The target is the ribonuclease P protein component from Chitinophagaceae.

Target sequence: MTAIKSPHSYGKKEKLKSRKQIGQLFSAGKTIVAFPLKAIYAWQQDAEETVQAGVTTSSRQFKKAVDRNRVKRILREAYRLNKPVLIESLQQKEKKLIIFFIFLGKELPVFEEVNDKMKYVLGKLVKEVVKISADETTATGT

Starting minibinder sequence: DDELEEKYKDLSDEEYDDPRIILLDYYEEEGLDEEYEKLDNMSDKEFQENFVELMKEFLAGEQ

Structure prediction before any mutation:
């Protein structure tokens, strides 16, 4: 039986864990903010997957690891559910990116709040992908 | 190393927040408790003054 991979899966290879790639975010990353969510992203042709994503929140706002982990689970769930349209647009342009999502709020969120902002942030990112010029996409020929 | 200093020139105070949050998360997720505690205990000024060295240490570690 052939396993069918869900478009909403968020596997180990889709997680951003490379120190080099994380460093590239600090030097060349671009931001999209929709409070309480912030995204920092960079184009990365050498990425293993179309998108490699990480999530976090501030230890200044959430001193307890259990609270930080709850925020991170909410971020991952919202990303997982909303990522398909971004991935499809990137694949059409033959582009890859790395991204980190940061929760900026001071209190534990509810999922719907984060989900709405994730949709907005990813929608803005799709608009950036669509703007990629035909010159950058036509180089592949055939 | 001159390439790292060029790449990570002085940032505004706000520009340092994101790298610090992400580095702390990385050290916590990887179980690097000494690195986490060192970074978490820095003042904002100490972090800014040592950012290039911290990035050199981070990039020299395991991928």

All structures and binding changes described here are computational predictions, not experimental observations.

The first round makes I21T in the binder's second helix, where isoleucine packs against the target's T56, S58 and I102. Predicted affinity is essentially unchanged. Threonine keeps only the contact with T56, so the isoleucine's extra reach seems dispensable. The starting design remains the running best.

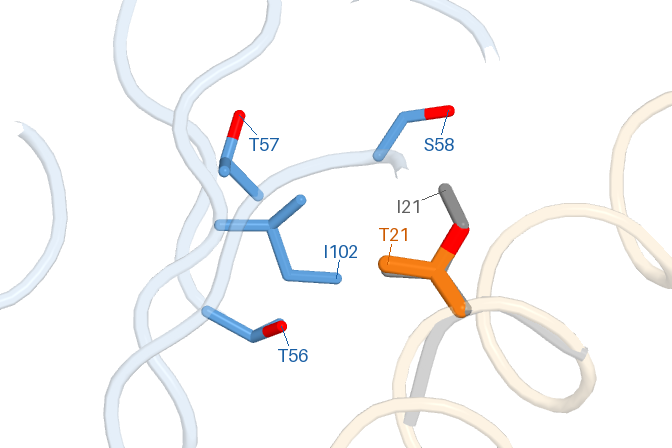
I21T beside the target's T56, T57, S58 and I102, with the old side chain in gray, the new one in orange and target residues in blue. Only one of the repeated predictions is pictured each time, with dashes for its possible hydrogen bonds; a bond that most other predictions lack is treated as absent in the text.

E30Q removes the charge from a binder glutamate that only grazes the target's K17. The variant is predicted to underperform the running best by a wide margin, and it has no reliable bound arrangement. So faint a contact does not explain the loss, though longer-range attraction to this basic surface may matter.

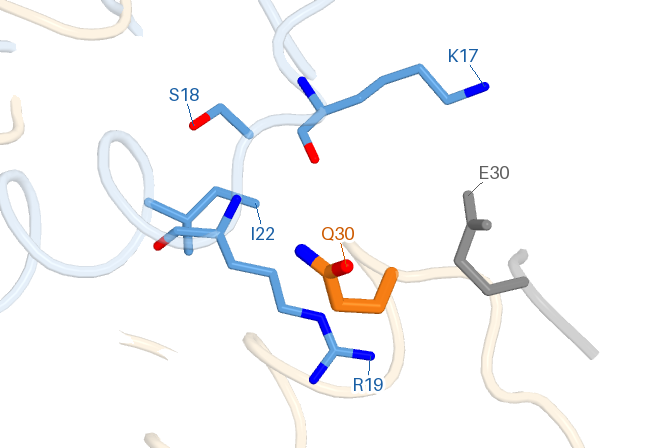
E30Q, overlaid on the earlier design's pose, near the target's K17, R19 and I22.

Next comes D18E/I22L/M55E/F58Y. The binder's D18 forms a salt bridge with the target's K38 and lies against I40 and I102. Its I22 rests on the target's F26, F100 and I102, and its M55 on F26. Its F58 covers the target's R19 and I22, with a backbone hydrogen bond to R19. Modelled binding drops sharply, and the binder cannot be placed with confidence. Putting a charge against the target's F26 is a plausible cause, but no change is tested alone.

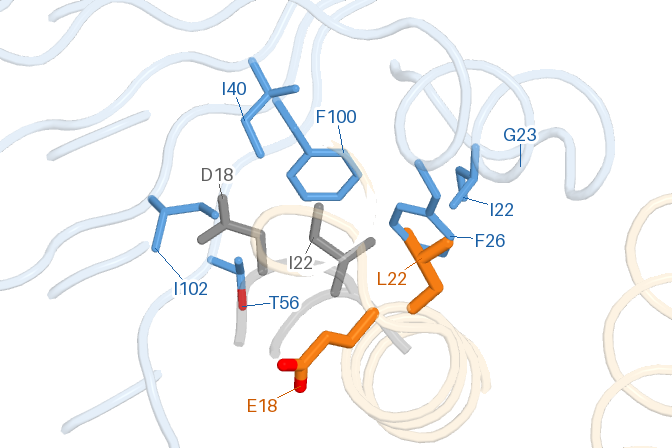
I22L and D18E, overlaid on the earlier design's pose, near the target's F26, I40, F100 and I102.

D18E/I21E/I22W/Q63E revisits the binder residues facing the target's K38, T56 and F26, and also alters the terminal glutamine, which brushes the target's S18 and R19. This variant is expected to bind far less strongly than the running best. No convincing complex emerges. Tryptophan may crowd the hydrophobic patch and E21 may bury a charge, although the effects cannot be separated.

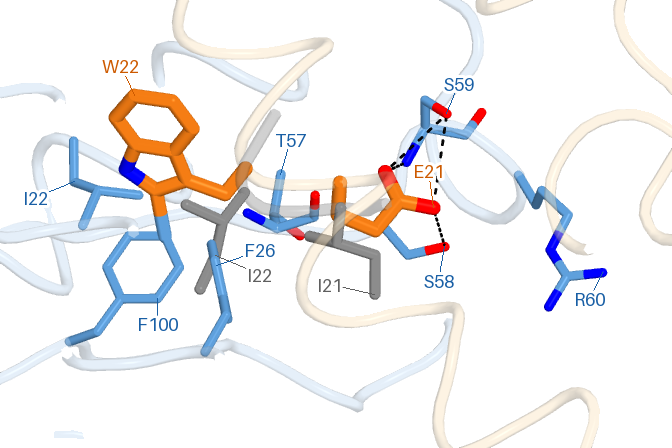
I22W and I21E with the target's I22, F26, S58 and F100.

D40Y replaces an aspartate in the binder's third helix that scarcely reaches the target's S59. The prediction is parity in affinity with the running best. The ring lies against the target's S59 and R60, while the binder's Y36 gains a hydrogen bond to S59 and its I21 meets T57. These contacts apparently add little, and the change is set aside.

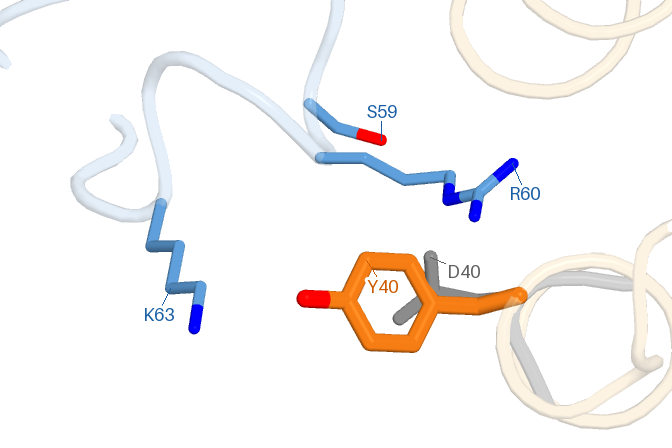
D40Y with the target's S59, R60 and K63.

The following round combines D25N/Y26F/L39V/D40Y. The binder's D25 hydrogen-bonds to the target's T56 and pairs with K72, and its Y26 packs on the target's R19 and I22 while hydrogen-bonding to R19. L39 has no lasting target contact, and D40 is marginal. The predicted call is enhanced binding, and all four changes enter the running best. N25 hydrogen-bonds to both T56 and K72, the binder's new F26 keeps the packing without the hydroxyl, and V39 stays off the target. Y40 and Y36 engage the S59 loop as in the previous round. A neutral amide and a plain ring may be easier to bury, but the credit belongs to the set.

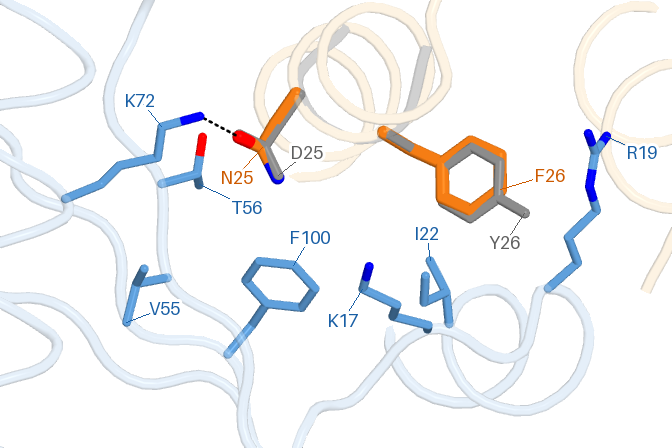
D25N and Y26F with the target's R19, I22, T56 and K72.

F58D puts an acid in the binder's fourth helix, in place of the ring covering the target's R19 and I22. Predicted affinity is greatly reduced, and no dependable pose remains. Aspartate could in principle pair with arginine, but this site seems to need a broad nonpolar face over the target's isoleucine and the arginine's aliphatic stem.

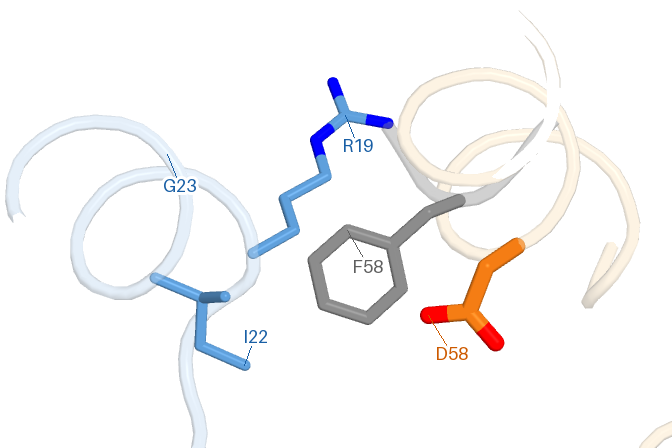
F58D with the target's R19, I22 and G23.

N25Q/E29D/Y36K/F58Q alters the binder's hydrogen bonds from N25 to the target's T56 and K72, its salt bridges from E29 to K72 and R76, its bond from Y36 to S59, and the F58 ring. The variant falls far short of the running best in modelled binding, with its placement uncertain. Losing F58 could be enough, judging by the previous round. The altered side-chain lengths at 25 and 29 may also misalign their polar groups.

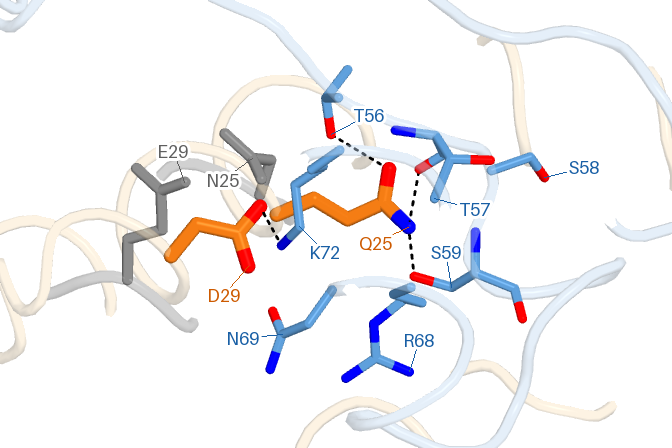
N25Q and E29D with the target's T56, R68 and K72.

In N25Y/F26Q/E28D/E62P, the binder's N25 and F26 are the residues facing the target's T56/K72 and R19/I22 sites. Its E28 forms a salt bridge with the target's R68, and the backbone of E62 hydrogen-bonds to R19. Computed binding falls steeply, without a trustworthy complex. A bulky ring at 25, a lost ring at 26, a shorter acid and a constrained tail are all possible contributors.

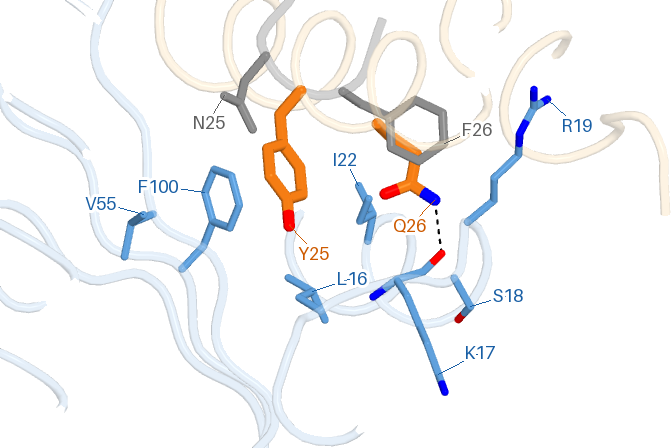
N25Y and F26Q with the target's R19, I22, V55 and F100.

E30K/Y36Q/Y40W/E62Q reverses the binder's charge near the target's K17, replaces both tyrosines at the target's S59 loop, and neutralizes the tail residue whose backbone meets R19. The variant is expected to bind much more weakly than the running best, and its position on the target is unresolved. The result agrees with E30Q in suggesting that the acid at 30 matters, though the other changes may contribute.

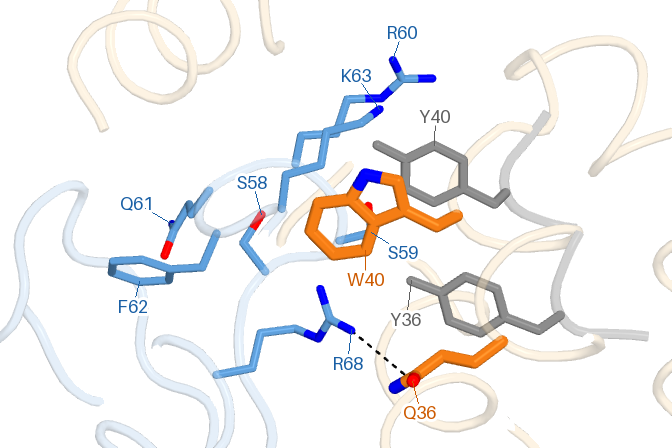
Y40W and Y36Q with the target's S59, R60 and K63.

R20Q addresses a binder arginine that lies against the target's R60, positive charge beside positive charge. The model gives about the same affinity as the running best. Glutamine hardly reaches R60, and the backbone of the binder's M42 picks up a hydrogen bond to it. The repulsion may be mild, or its relief may be offset by lost packing. R20 stays.

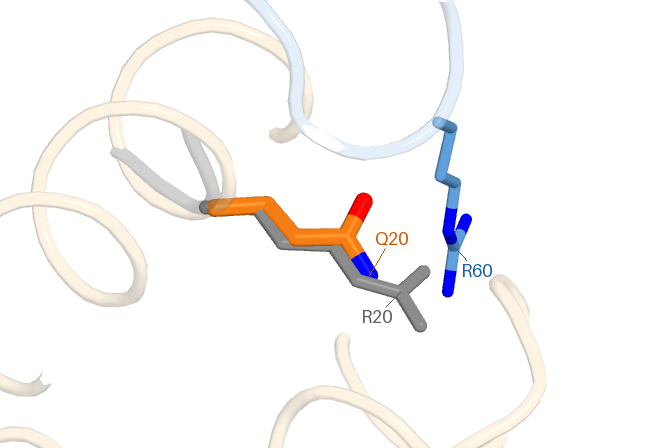
R20Q beside the target's R60.

L59F enlarges a binder leucine that only skims the target's R19 and K20. The predicted call is a large reduction in binding, with no well-defined pose. The leucine's contacts do not account for this. The ring might crowd the target's helix or disturb the binder's own packing around F58.

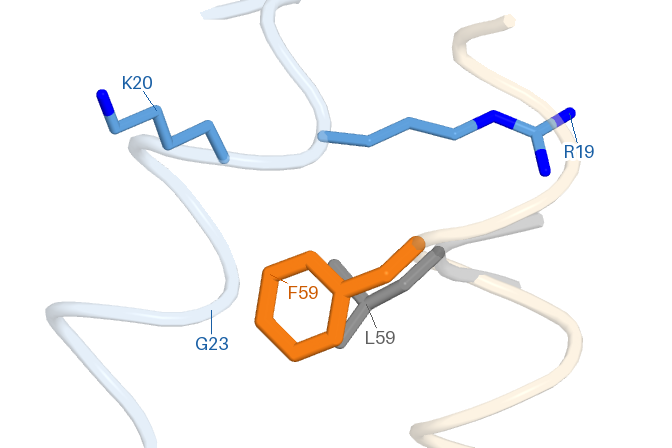
L59F with the target's R19, K20 and G23.

Y40K swaps the binder ring lying on the target's S59 and R60 for a lysine. Predicted affinity is much lower, and the model cannot settle on a complex. Aspartate and tyrosine fared alike here earlier, so losing the ring is probably not the whole cause. A positive charge near the target's R60 and K63 is the likelier problem.

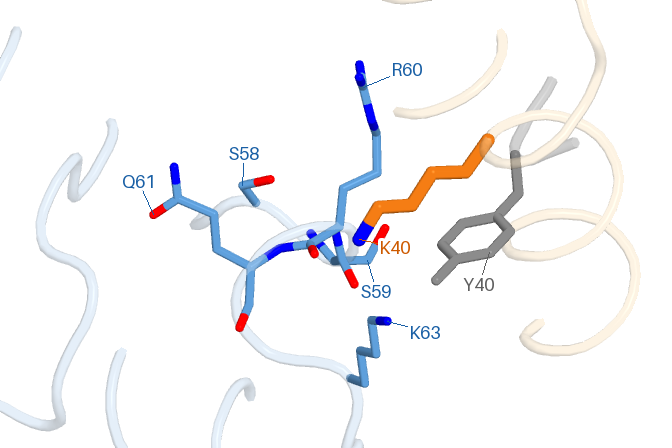
Y40K, overlaid on the earlier design's pose, near the target's S59, R60 and K63.

L32F changes a binder loop residue at the fringe of the target's R19. This variant matches the running best in predicted binding. Phenylalanine makes the same glancing contact, suggesting that the position has room to spare and little to offer. The leucine is kept.

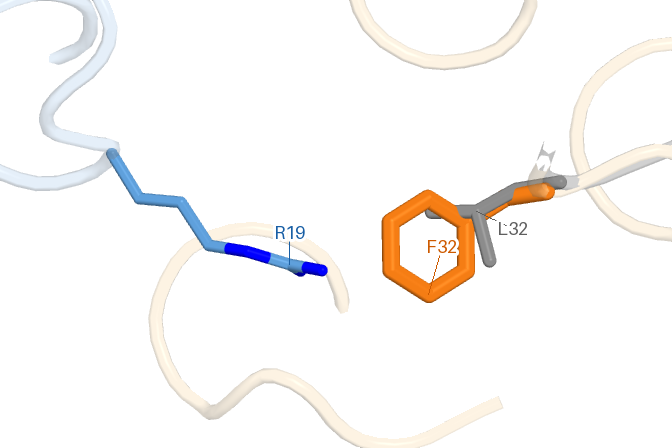
L32F beside the target's R19.

M55Q makes a polar residue of the binder methionine that packs against the target's F26. Modelled binding drops. Glutamine still touches that ring, and the binder's F58 now reaches it too, while the salt bridge from the binder's E29 to the target's R76 disappears. An amide is probably a poorer partner for the aromatic surface than methionine's nonpolar chain.

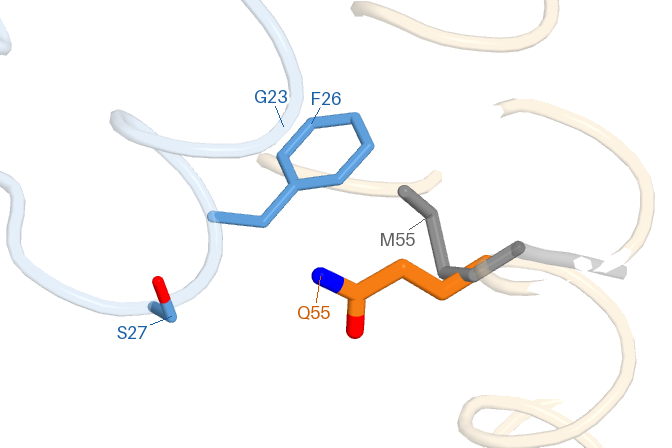
M55Q with the target's G23, F26 and S27.

K7L/D18W/M55I/G61Y alters the binder's K7, which rests on the target's S27; D18, at the target's K38, I40 and I102; M55, on the target's F26; and G61, just within reach of R19. The variant is expected to bind about as strongly as the running best and is not adopted. L7 leaves the target, and W18 gives up the salt bridge while packing on the target's F26, K38 and I40. I55 holds the target's F26, joined by F58, and Y61 lies on R19. Gains and losses may cancel. The E29 bridge to R76 vanishes here too, which suggests that polarity at 55, more than that bridge, explains M55Q.

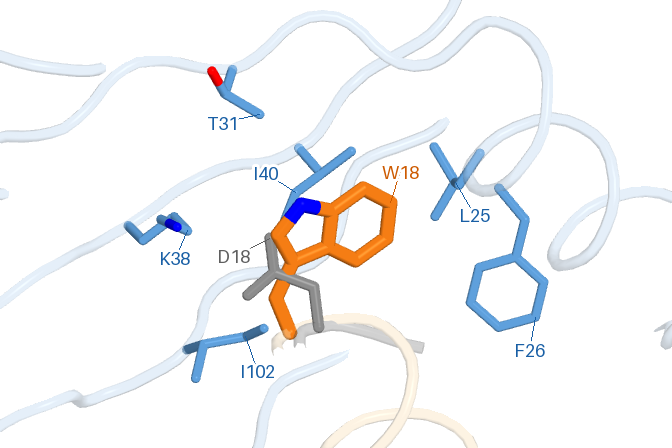
D18W with the target's F26, K38, I40 and I102.

P19A replaces a proline in the binder's second helix that packs against the target's F26. The prediction is a large gain in affinity, and the change is carried forward. Alanine keeps that contact, and the binder's Y8 now packs against the target's G23. So small a shift in contacts hardly explains the size of the gain. Alanine restores a backbone NH and removes the proline ring, which may let the helix seat more comfortably.

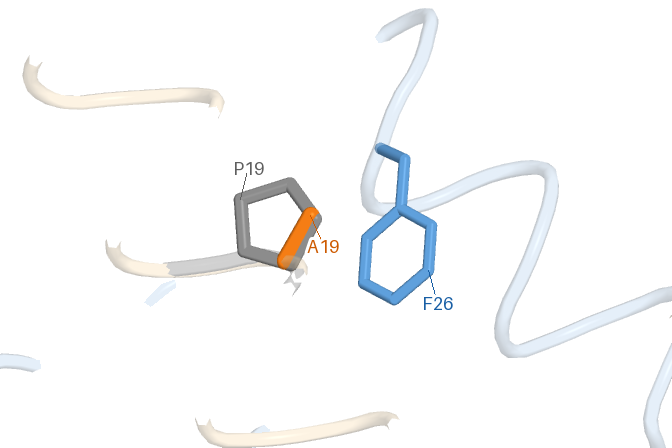
P19A beside the target's F26.

The best design overall therefore carries P19A/D25N/Y26F/L39V/D40Y. It has a confidently modelled interface and is predicted to bind far better than the starting design.

Final sequence: DDELEEKYKDLSDEEYDDARIILLNFYEEEGLDEEYEKVYNMSDKEFQENFVELMKEFLAGEQ

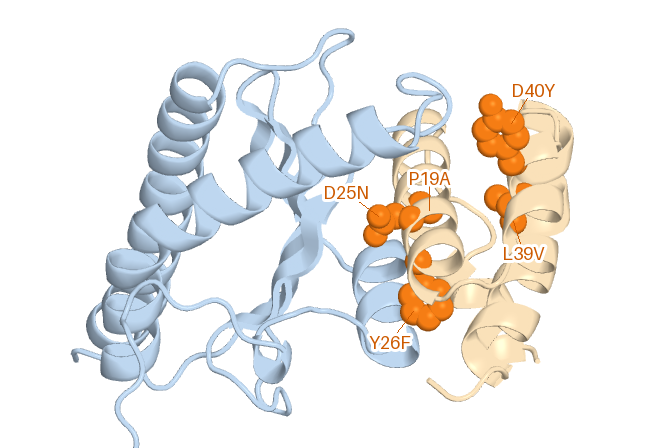
The final complex, with the target in pale blue, the binder in pale orange and the side chains that differ from the start as orange spheres.

The predictions favor a binder that covers the target's hydrophobic patch with nonpolar side chains of modest size. The binder's Y8, A19, I22, L23, F51 and M55 surround the target's F26, with I22 extending to F100 and I102. Alanine is strongly preferred to proline at 19, and position 55 is best kept nonpolar. Next to this patch, the binder's F26 and F58 provide aromatic cover for the target's R19 and I22. Every variant replacing the binder's I22 or F58 fares badly, though only F58D does so in isolation.

Around that core, the predictions favor acids and neutral hydrogen-bonding groups facing the target's basic rim. The binder's E14 and D18 pair with K38, E28 with R68, E29 with K72 and R76, and D44 with R60. N25 bonds to the target's T56 and K72, while Y36 and Y40 meet S59. Binder positions 20, 21 and 32 tolerate the single changes tried. The changes to avoid are removing the acid at 30, putting a positive charge at 40, making 55 or 58 polar, and placing a phenylalanine at 59. Positions 30 and 59 hardly touch the target, so a light contact is no assurance that a residue is free to change.